User: The site on this target, a response regulator receiver domain-containing protein from Chitinophaga, poses a mixed chemical problem: a nonpolar helical surface lies among charged side chains. How does a 67-residue minibinder cover the one while accommodating the other?

Target sequence: MDPALYSGRFQQISSKNVLVIDSDVVFGQAFKSALERVHFSVNLQQDADSALQLLHHHNYDLIILDSFWDPTSVEELVASIRNRCSAPIIVYATAGIGEIANKCRKAGAAAYLVKNSKDIPSLLVKIIALTSTQVEHRV

Starting binder: SREELREQIYDMFEVLDEFGEADVFRSEEGQAYLRELLADDEDADEIIEMIKEQSDKFFEERERRAQ

Predicted complex (target, then binder):
């Protein structure tokens, strides 16, 4: 048993940077806190313009669009984000149909999730899955 | 690493428990939903196995603390 070796290695916890775009401040802050408890570093922005400005200067491992978005305009926002970075994008919407979800995927979204009775569990699992794959591909 | 991923998934269950959702993936419906949710993910089978493993660990530890 080598406590010094294990102590040094176990103290280093890998942290992924997540950008959350959510106009609902109360929900957004609660979601940020939940993500931080599962070892994410979270930047929460209330509007798309401020988030797009951050992408000029900051790298993120994942981007989440989390609020009431007009389904017809969400595709354009996904494309704008994709034009600025290569990070996976999750769209977490209150409503949607398969055509809109397909358009978001074509624009660059890695996932399109519709809010339902399993909202938080589904979102957390998908976030973990998408960032675990990215970790394997980062050297 | 896989060890870091297992720890992350375990801590997810602690978060879900605060929302009353820690058991959401233990049912047949919950498992079917996981398969659908991760259908396009490269490592889906491995992640689903880890979720089951850490869910079982989480509930075993919760039962021990209740004794």
């Amino acid at each position: 048993m080598d406590p010094a070796l294990y102590s040094g290695r176990f103290q280093q916890i890998s942290s992924k940077n997540v950008l959350v775009i959510d106009s609902d401040v109360v929900f957004g802050q609660a979601f940020k806190s939940a993500l931080e408890r599962v070892h994410f570093s979270v930047n929460l922005q209330q509007d798309a313009d401020s988030a797009l400005q951050l992408l000029h200067h900051h790298n993120y491992d994942l981007i989440i669009l989390d609020s009431f978005w007009d389904p017809t305009s969400v595709e354009e926002l996904v494309a704008s984000i994709r034009n600025r970075c290569s990070a996976p994008i999750i769209v977490y919407a209150t409503a949607g149909i398969g055509e809109i979800a397909n358009k978001c995927r074509k624009a660059g979204a890695a996932a399109y999730l519709v809010k339902n009775s399993k909202d938080i569990p589904s979102l957390l699992v998908k976030i973990i899955a998408l960032t675990s794959t990215q970790v394997e591909h980062r050297v | 690493s896989r060890e870091e991923l297992r720890e992350q998934i375990y801590d997810m269950f602690e978060v879900l428990d605060e929302f009353g959702e820690a058991d959401v993936f233990r049912s047949e419906e919950g498992q079917a939903y996981l398969r659908e949710l991760l259908a396009d993910d490269e490592d889906a089978d491995e992640i689903i196995e880890m979720i089951k493993e850490q869910s079982d660990k989480f509930f075993e530890e919760r039962e021990r603390r209740a004794q």

Model: The structures and effects described here are all computed predictions, with no binding measurements behind them. In the starting model, the binder's first helix lies across target V38, L124 and I128. The following loop covers target P121, and the second and third helices meet target V125. Binder E18 and D41 form salt bridges with target R37 and K126, respectively. Each mutant is compared with the parent sequence, meaning the best binder so far.

User: Is the Q8E+I51V mutant a weaker or stronger partner for the target?

Model: Weaker, the prediction suggests. Binder Q8, in the first helix, hydrogen-bonds to the backbone of target V38 and rests against target V38, F40 and I128. Glutamate trades all this for a salt bridge with target K16. In the third helix, the shorter valine no longer reaches target V125. Either loss could be responsible.

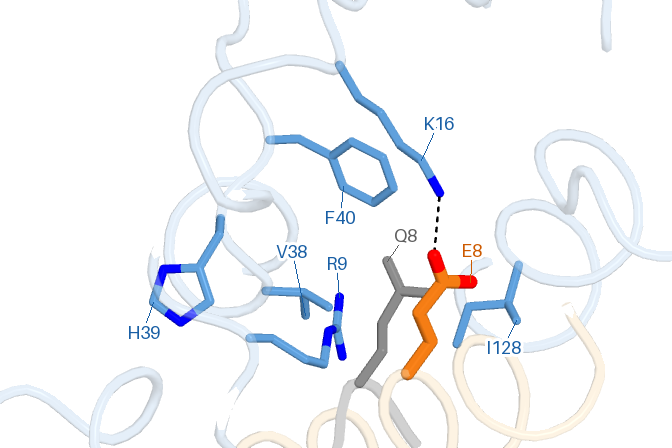
Binder edit Q8E near target K16, V38, F40 and I128, with the old side chain gray, the new one orange and target residues blue. Here and below, any dashes link polar atoms that lie close in one sampled model; some don't hold up in repeat predictions, and the text doesn't count them.

User: Does E3L+F25L bind the target more tightly than the parent sequence?

Model: No, predicted binding is essentially unchanged. Binder position 3 has no lasting target contact either way. In the loop, binder F25 touches target P121 and V125, while leucine keeps only the proline contact. A smaller nonpolar side chain seems tolerable here, but neither edit is kept.

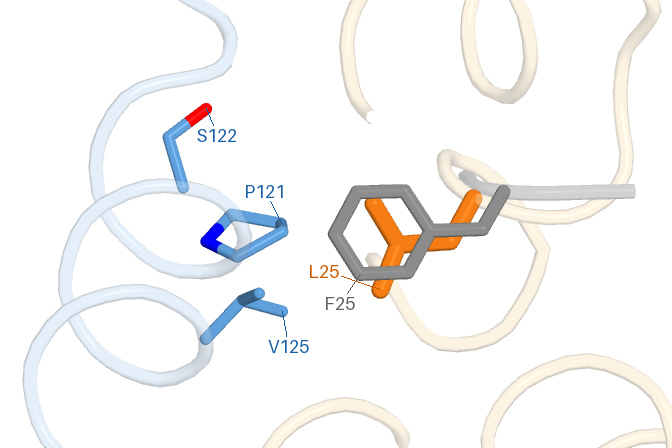
Binder edit F25L beside target P121, S122 and V125.

User: Is V24A+L37M likely to be harmful to binding?

Model: Yes, it is predicted to be harmful. Alanine in the binder's loop stays against target P121 but loses target K118, as does binder Y33. In the second helix, methionine preserves leucine's contacts with target S122, V125 and K126. Reduced packing on target K118 may contribute, though the contacts do not clearly explain the decline.

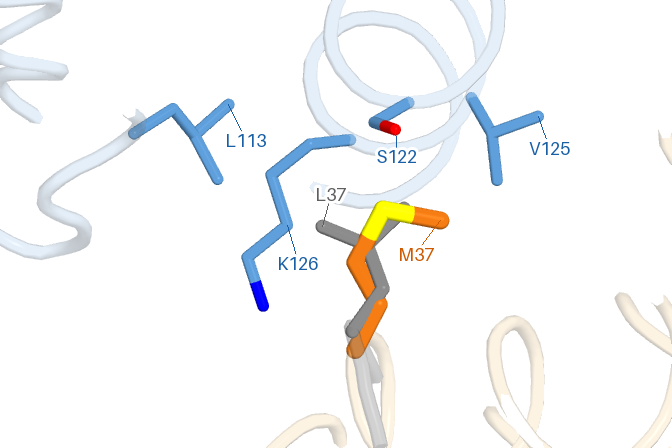
Binder edit L37M among target L113, S122, V125 and K126.

User: Can M12A+Y33W be regarded as beneficial for engaging the target?

Model: No, it is highly detrimental in the model. Binder M12 extends from the first helix to target L124, V125 and I128, a patch that alanine only grazes. In the second helix, tryptophan adds contact with target P121 but loses tyrosine's hydrogen bond to target S122. An unfilled nonpolar space is a plausible cause, although the edits are not separated.

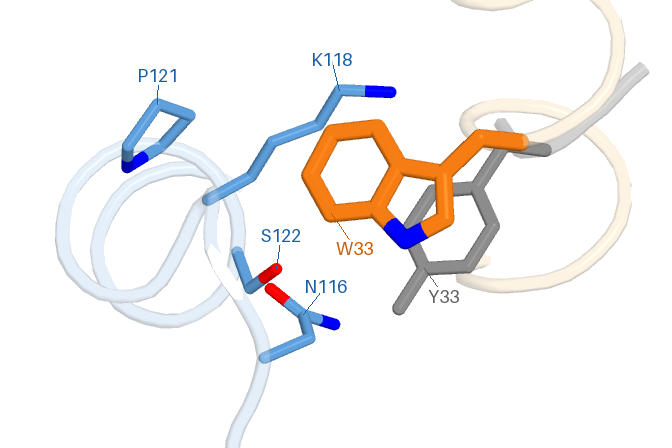
Binder edit Y33W near target K118, P121 and S122.

User: Would Q8F+Y33S tighten or loosen the grip on the target?

Model: Loosen it greatly, by the prediction. The binder cannot be placed reliably, so there are no new contacts to interpret. Chemically, phenylalanine cannot reproduce glutamine's hydrogen bond to target V38, and serine lacks the ring that lies against target K118 and S122.

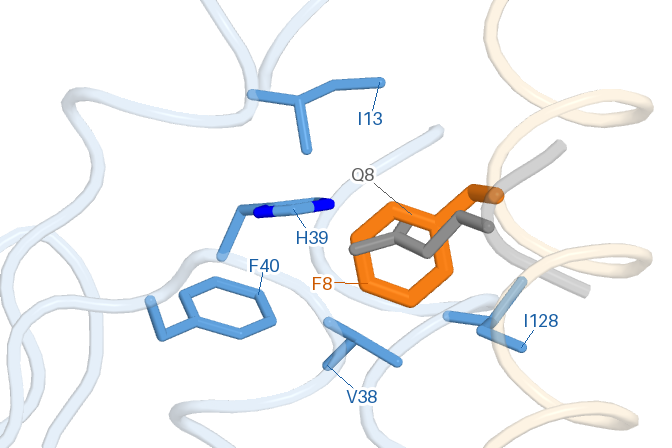
Binder edit Q8F with target V38, H39, F40 and I128.

User: Does L16Y+F25D make a weaker or stronger partner?

Model: Weaker, it appears from the model. Binder L16, in the first helix, touches target I120 and P121. Tyrosine leaves the isoleucine and adds a hydrogen bond to the proline's backbone. Aspartate at binder position 25 makes no lasting contact, and neighboring binder V24 loses target K118 and P121. A charge facing this nonpolar surface may draw the loop away.

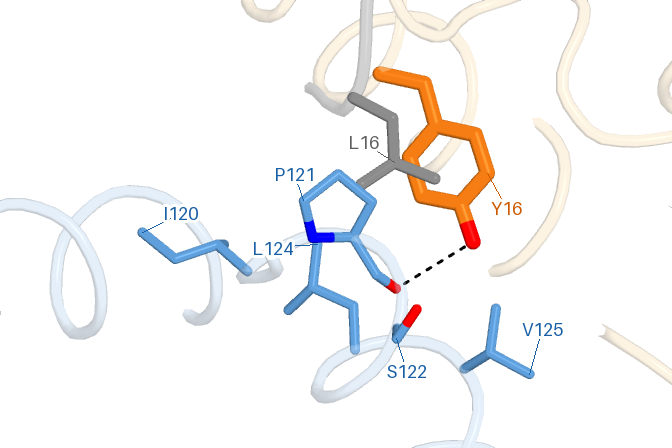
Binder edit L16Y beside target I120, P121 and L124.

User: Does F25K+E42H bind more tightly than the parent sequence?

Model: No; predicted binding is far weaker, and no dependable arrangement of the complex emerges. In the parent sequence, binder loop residue E42 only brushes target H137, whereas binder F25 covers target P121 and V125. Putting a charge in place of that ring is the likelier cause, though this remains an inference.

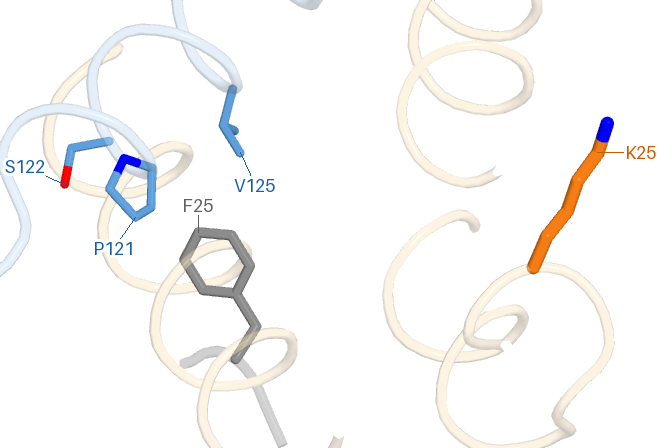
Binder edit F25K, overlaid on the parent sequence's pose, with target P121, S122 and V125.

User: Is D11Y+E18H likely to harm binding?

Model: Yes, harm is expected. Both edits remove acidic side chains from the first helix. Binder D11 hydrogen-bonds to target H39, while tyrosine simply leans on it. The salt bridge from binder E18 to target R37 gives way to a glancing histidine contact. Binder I9 gains packing against target I128, apparently too little to replace those polar interactions.

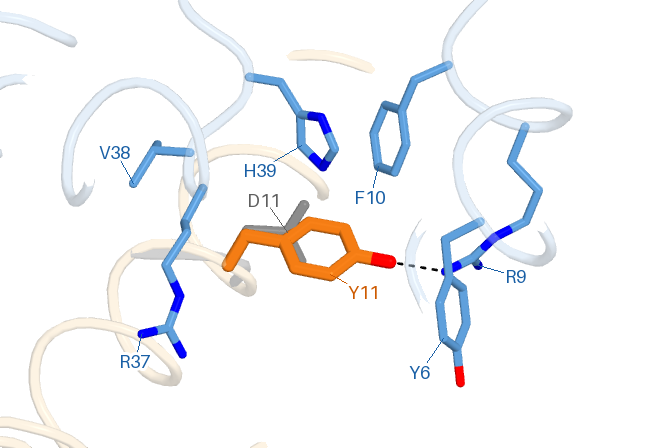
Binder edit D11Y near target R37, V38 and H39.

User: Can M12I+V15F be considered beneficial for engagement?

Model: No, it is predicted to be severely detrimental, and the binder's placement becomes uncertain. In the parent sequence, binder M12 meets target L124, V125 and I128, and binder V15 meets target A34 and R37. A branched isoleucine and a bulky ring one turn apart may keep the first helix from seating, even though both are nonpolar.

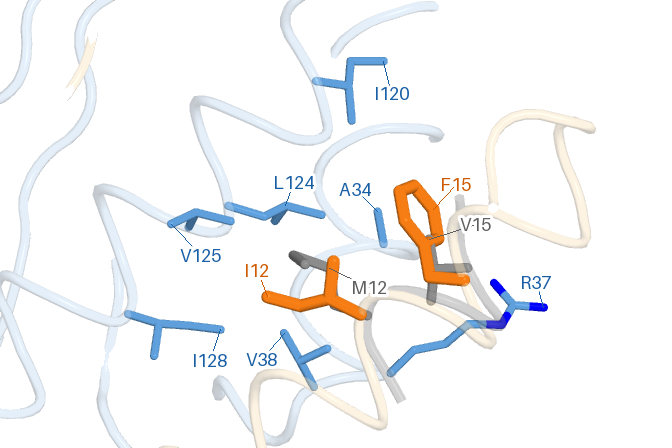
Binder edits M12I+V15F facing target A34, R37, L124, V125 and I128.

User: Would E7D+F25Y tighten or loosen the grip?

Model: Neither, most likely, according to the model. Binder position 7 skims target H39 with either acid. Tyrosine keeps target V125 but leaves target P121, and the binder shifts. Binder F19 now reaches that proline, binder V15 exchanges target A34 for L124, and binder L16 exchanges target I120 for V125. The gains seem to balance the losses, and the parent sequence stays.

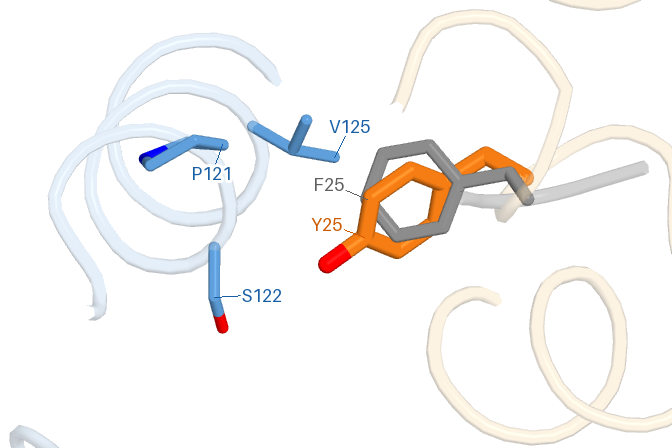
Binder edit F25Y beside target P121, S122 and V125.

User: Is L38E+D41E a weaker or stronger partner?

Model: Weaker, as modelled. Binder L38, in the second helix, sits against target V125. Glutamate abandons that contact, and binder L34 loses it too. In the following loop, the longer acid at binder position 41 still pairs with target K126, so lost nonpolar packing is the more plausible explanation.

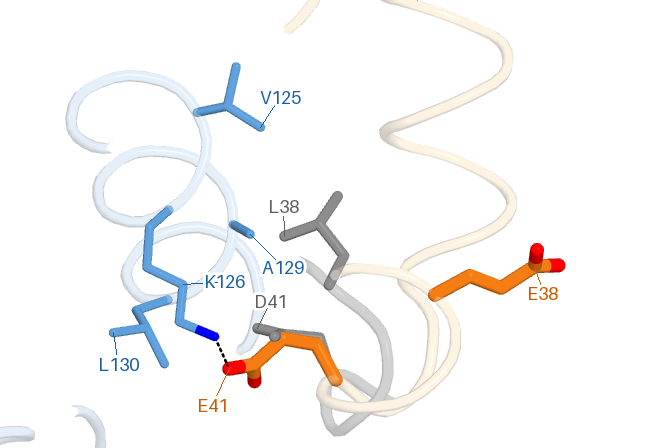
Binder edits L38E+D41E near target V125, K126 and A129.

User: Does E21Q+Y33K bind the target more tightly than the parent sequence?

Model: Yes, it is predicted to bind more tightly. Lysine gives up tyrosine's packing on target K118 and S122, but still hydrogen-bonds to the serine and forms a salt bridge with target D119. In the loop, glutamine touches target P121 as glutamate does, while removing a negative charge near that aspartate. Better charge matching could involve either edit. Both are carried into the new parent sequence.

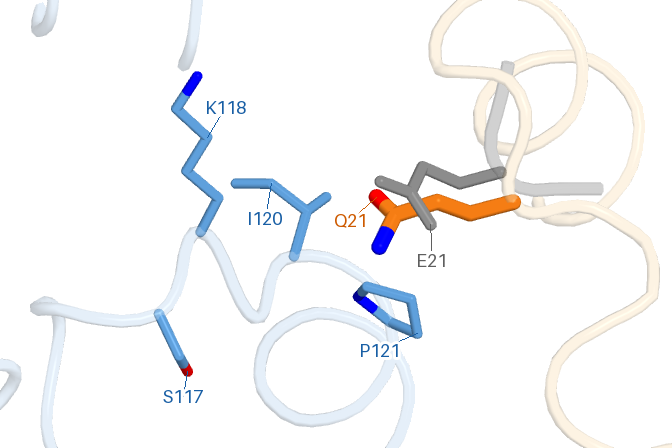
Binder edit E21Q with target S117, K118, I120 and P121.

User: Is E4W+R6S likely to be harmful?

Model: No, it is expected to be neutral. Early in the first helix, binder E4 scarcely reaches target I13 and S14, while tryptophan settles against target H39. Binder position 6 has no persistent contact before or after. The added aromatic contact brings no evident advantage, and the edits are not retained.

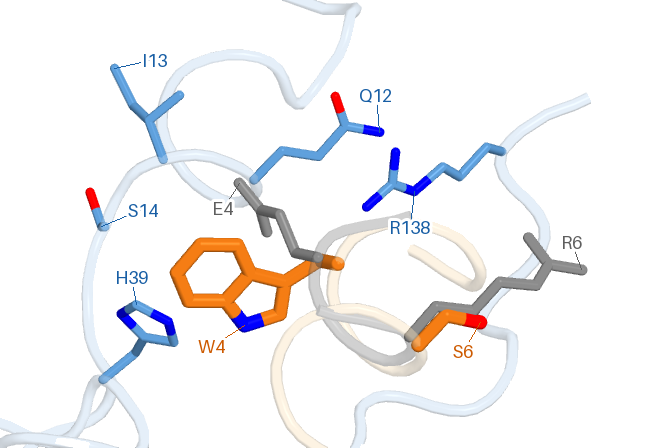
Binder edits E4W+R6S near target I13, S14 and H39.

User: Can Q8F+M12A be regarded as beneficial?

Model: No, the computed effect is strongly detrimental. Phenylalanine lies against target V38, F40, I127 and I128 but lacks glutamine's hydrogen bond, and alanine surrenders most of methionine's packing. Farther away, binder L37 and D41 lose their packing and salt bridge with target K126, and binder I51 leaves target V125. The larger side chain apparently cannot compensate for the smaller one a turn along.

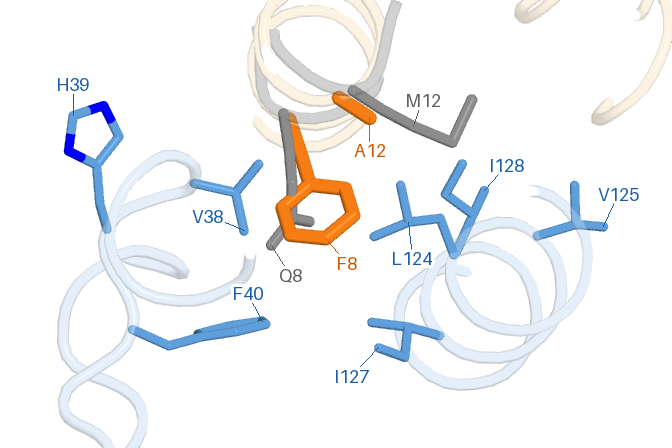
Binder edits Q8F+M12A among target V38, F40, L124 and I128.

User: Would R6I+Q8F tighten or loosen the hold on the target?

Model: Loosen it sharply, the model indicates. Binder position 6 remains out of contact. Phenylalanine touches target I13, V38, F40 and I128, again without the hydrogen bond. The binder's N-terminal end gains contacts with target F10, Q11 and Q12, but binder M12 loses target V125, and the salt bridge to target K126 breaks. Every mutant containing Q8F fares much worse, suggesting that the ring disturbs the wider interface, though it never appears alone.

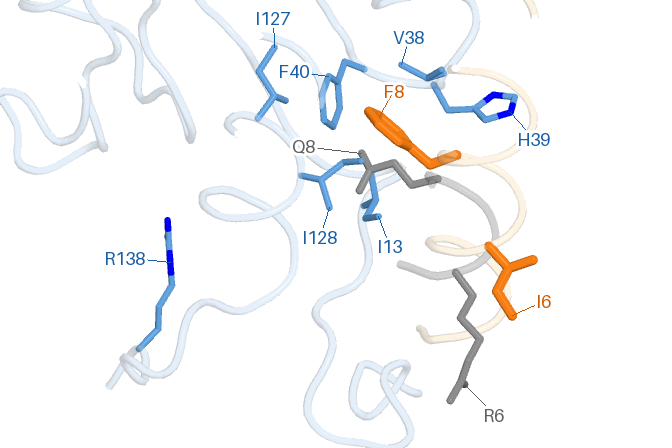
Binder edits R6I+Q8F with target I13, V38, F40 and I128.

User: Is F19L+V24A a weaker or stronger partner?

Model: Stronger, by the prediction. In the current parent sequence, binder F19 in the first helix has no stable target contact, whereas leucine reaches target I120. Alanine keeps valine's contact with target P121. Since V24A also appears in a mutant predicted to be weaker, leucine's fit is a tempting explanation, but the backgrounds differ and neither edit is isolated. Both join the parent sequence.

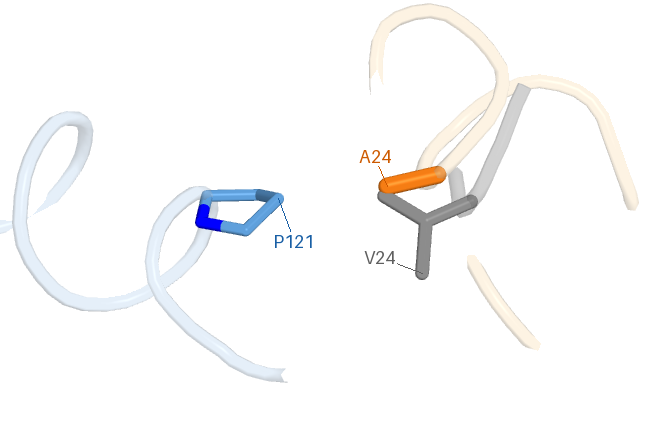
Binder edit V24A beside target P121.

User: Does D43N+M50I bind more tightly than the parent sequence?

Model: No, modelled binding is about the same. Binder loop residue D43 only grazes target T133. Asparagine packs against it and hydrogen-bonds to target S132 and the backbone of target A129. Binder position 50, in the third helix, stays off the target. The new bonds may merely replace bonds to water, and neither edit is kept.

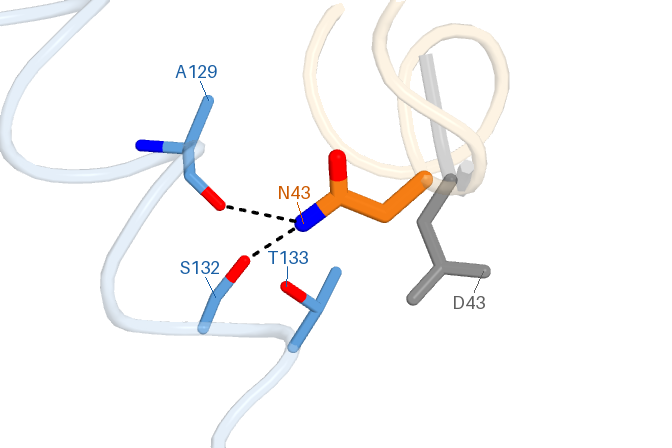
Binder edit D43N near target A129, S132 and T133.

User: Which design comes out best overall?

Model: The one carrying E21Q+Y33K and F19L+V24A, which is predicted to be far better than the start and has a confidently modelled interface.

Final binder: SREELREQIYDMFEVLDELGQADAFRSEEGQAKLRELLADDEDADEIIEMIKEQSDKFFEERERRAQ

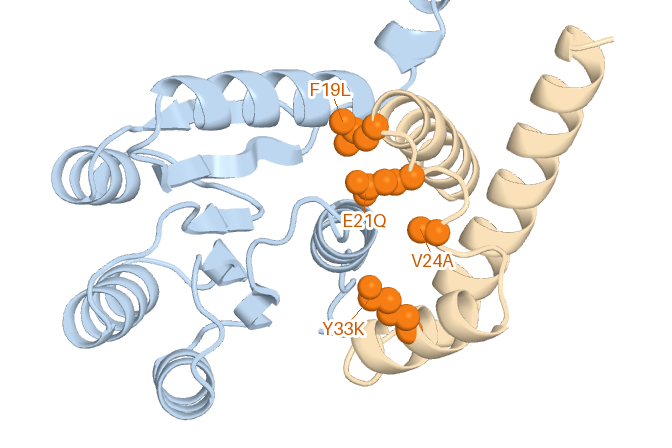
The whole final complex, with the target pale blue, the binder pale orange and side chains that differ from the start as orange spheres.

User: What does this target want from a binder?

Model: The predictions favor a closely fitted nonpolar center. Binder M12 covers target L124, V125 and I128, binder L16 and L19 meet target I120, and binder L34, L37, L38 and I51 surround target V125. Binder position 25 accepts phenylalanine, leucine or tyrosine.

Around that center, they favor matched polar partners: binder Q8 and Q21 for the backbones of target V38 and S117, binder D11 for target H39, binder acids at 18 and 41 for target R37 and K126, and binder K33 for target D119.

With the caution that the edits come in pairs, the predictions argue against a charge at binder position 25 or 38, phenylalanine or glutamate at 8, alanine at 12, and isoleucine at 12 together with a bulky ring at 15.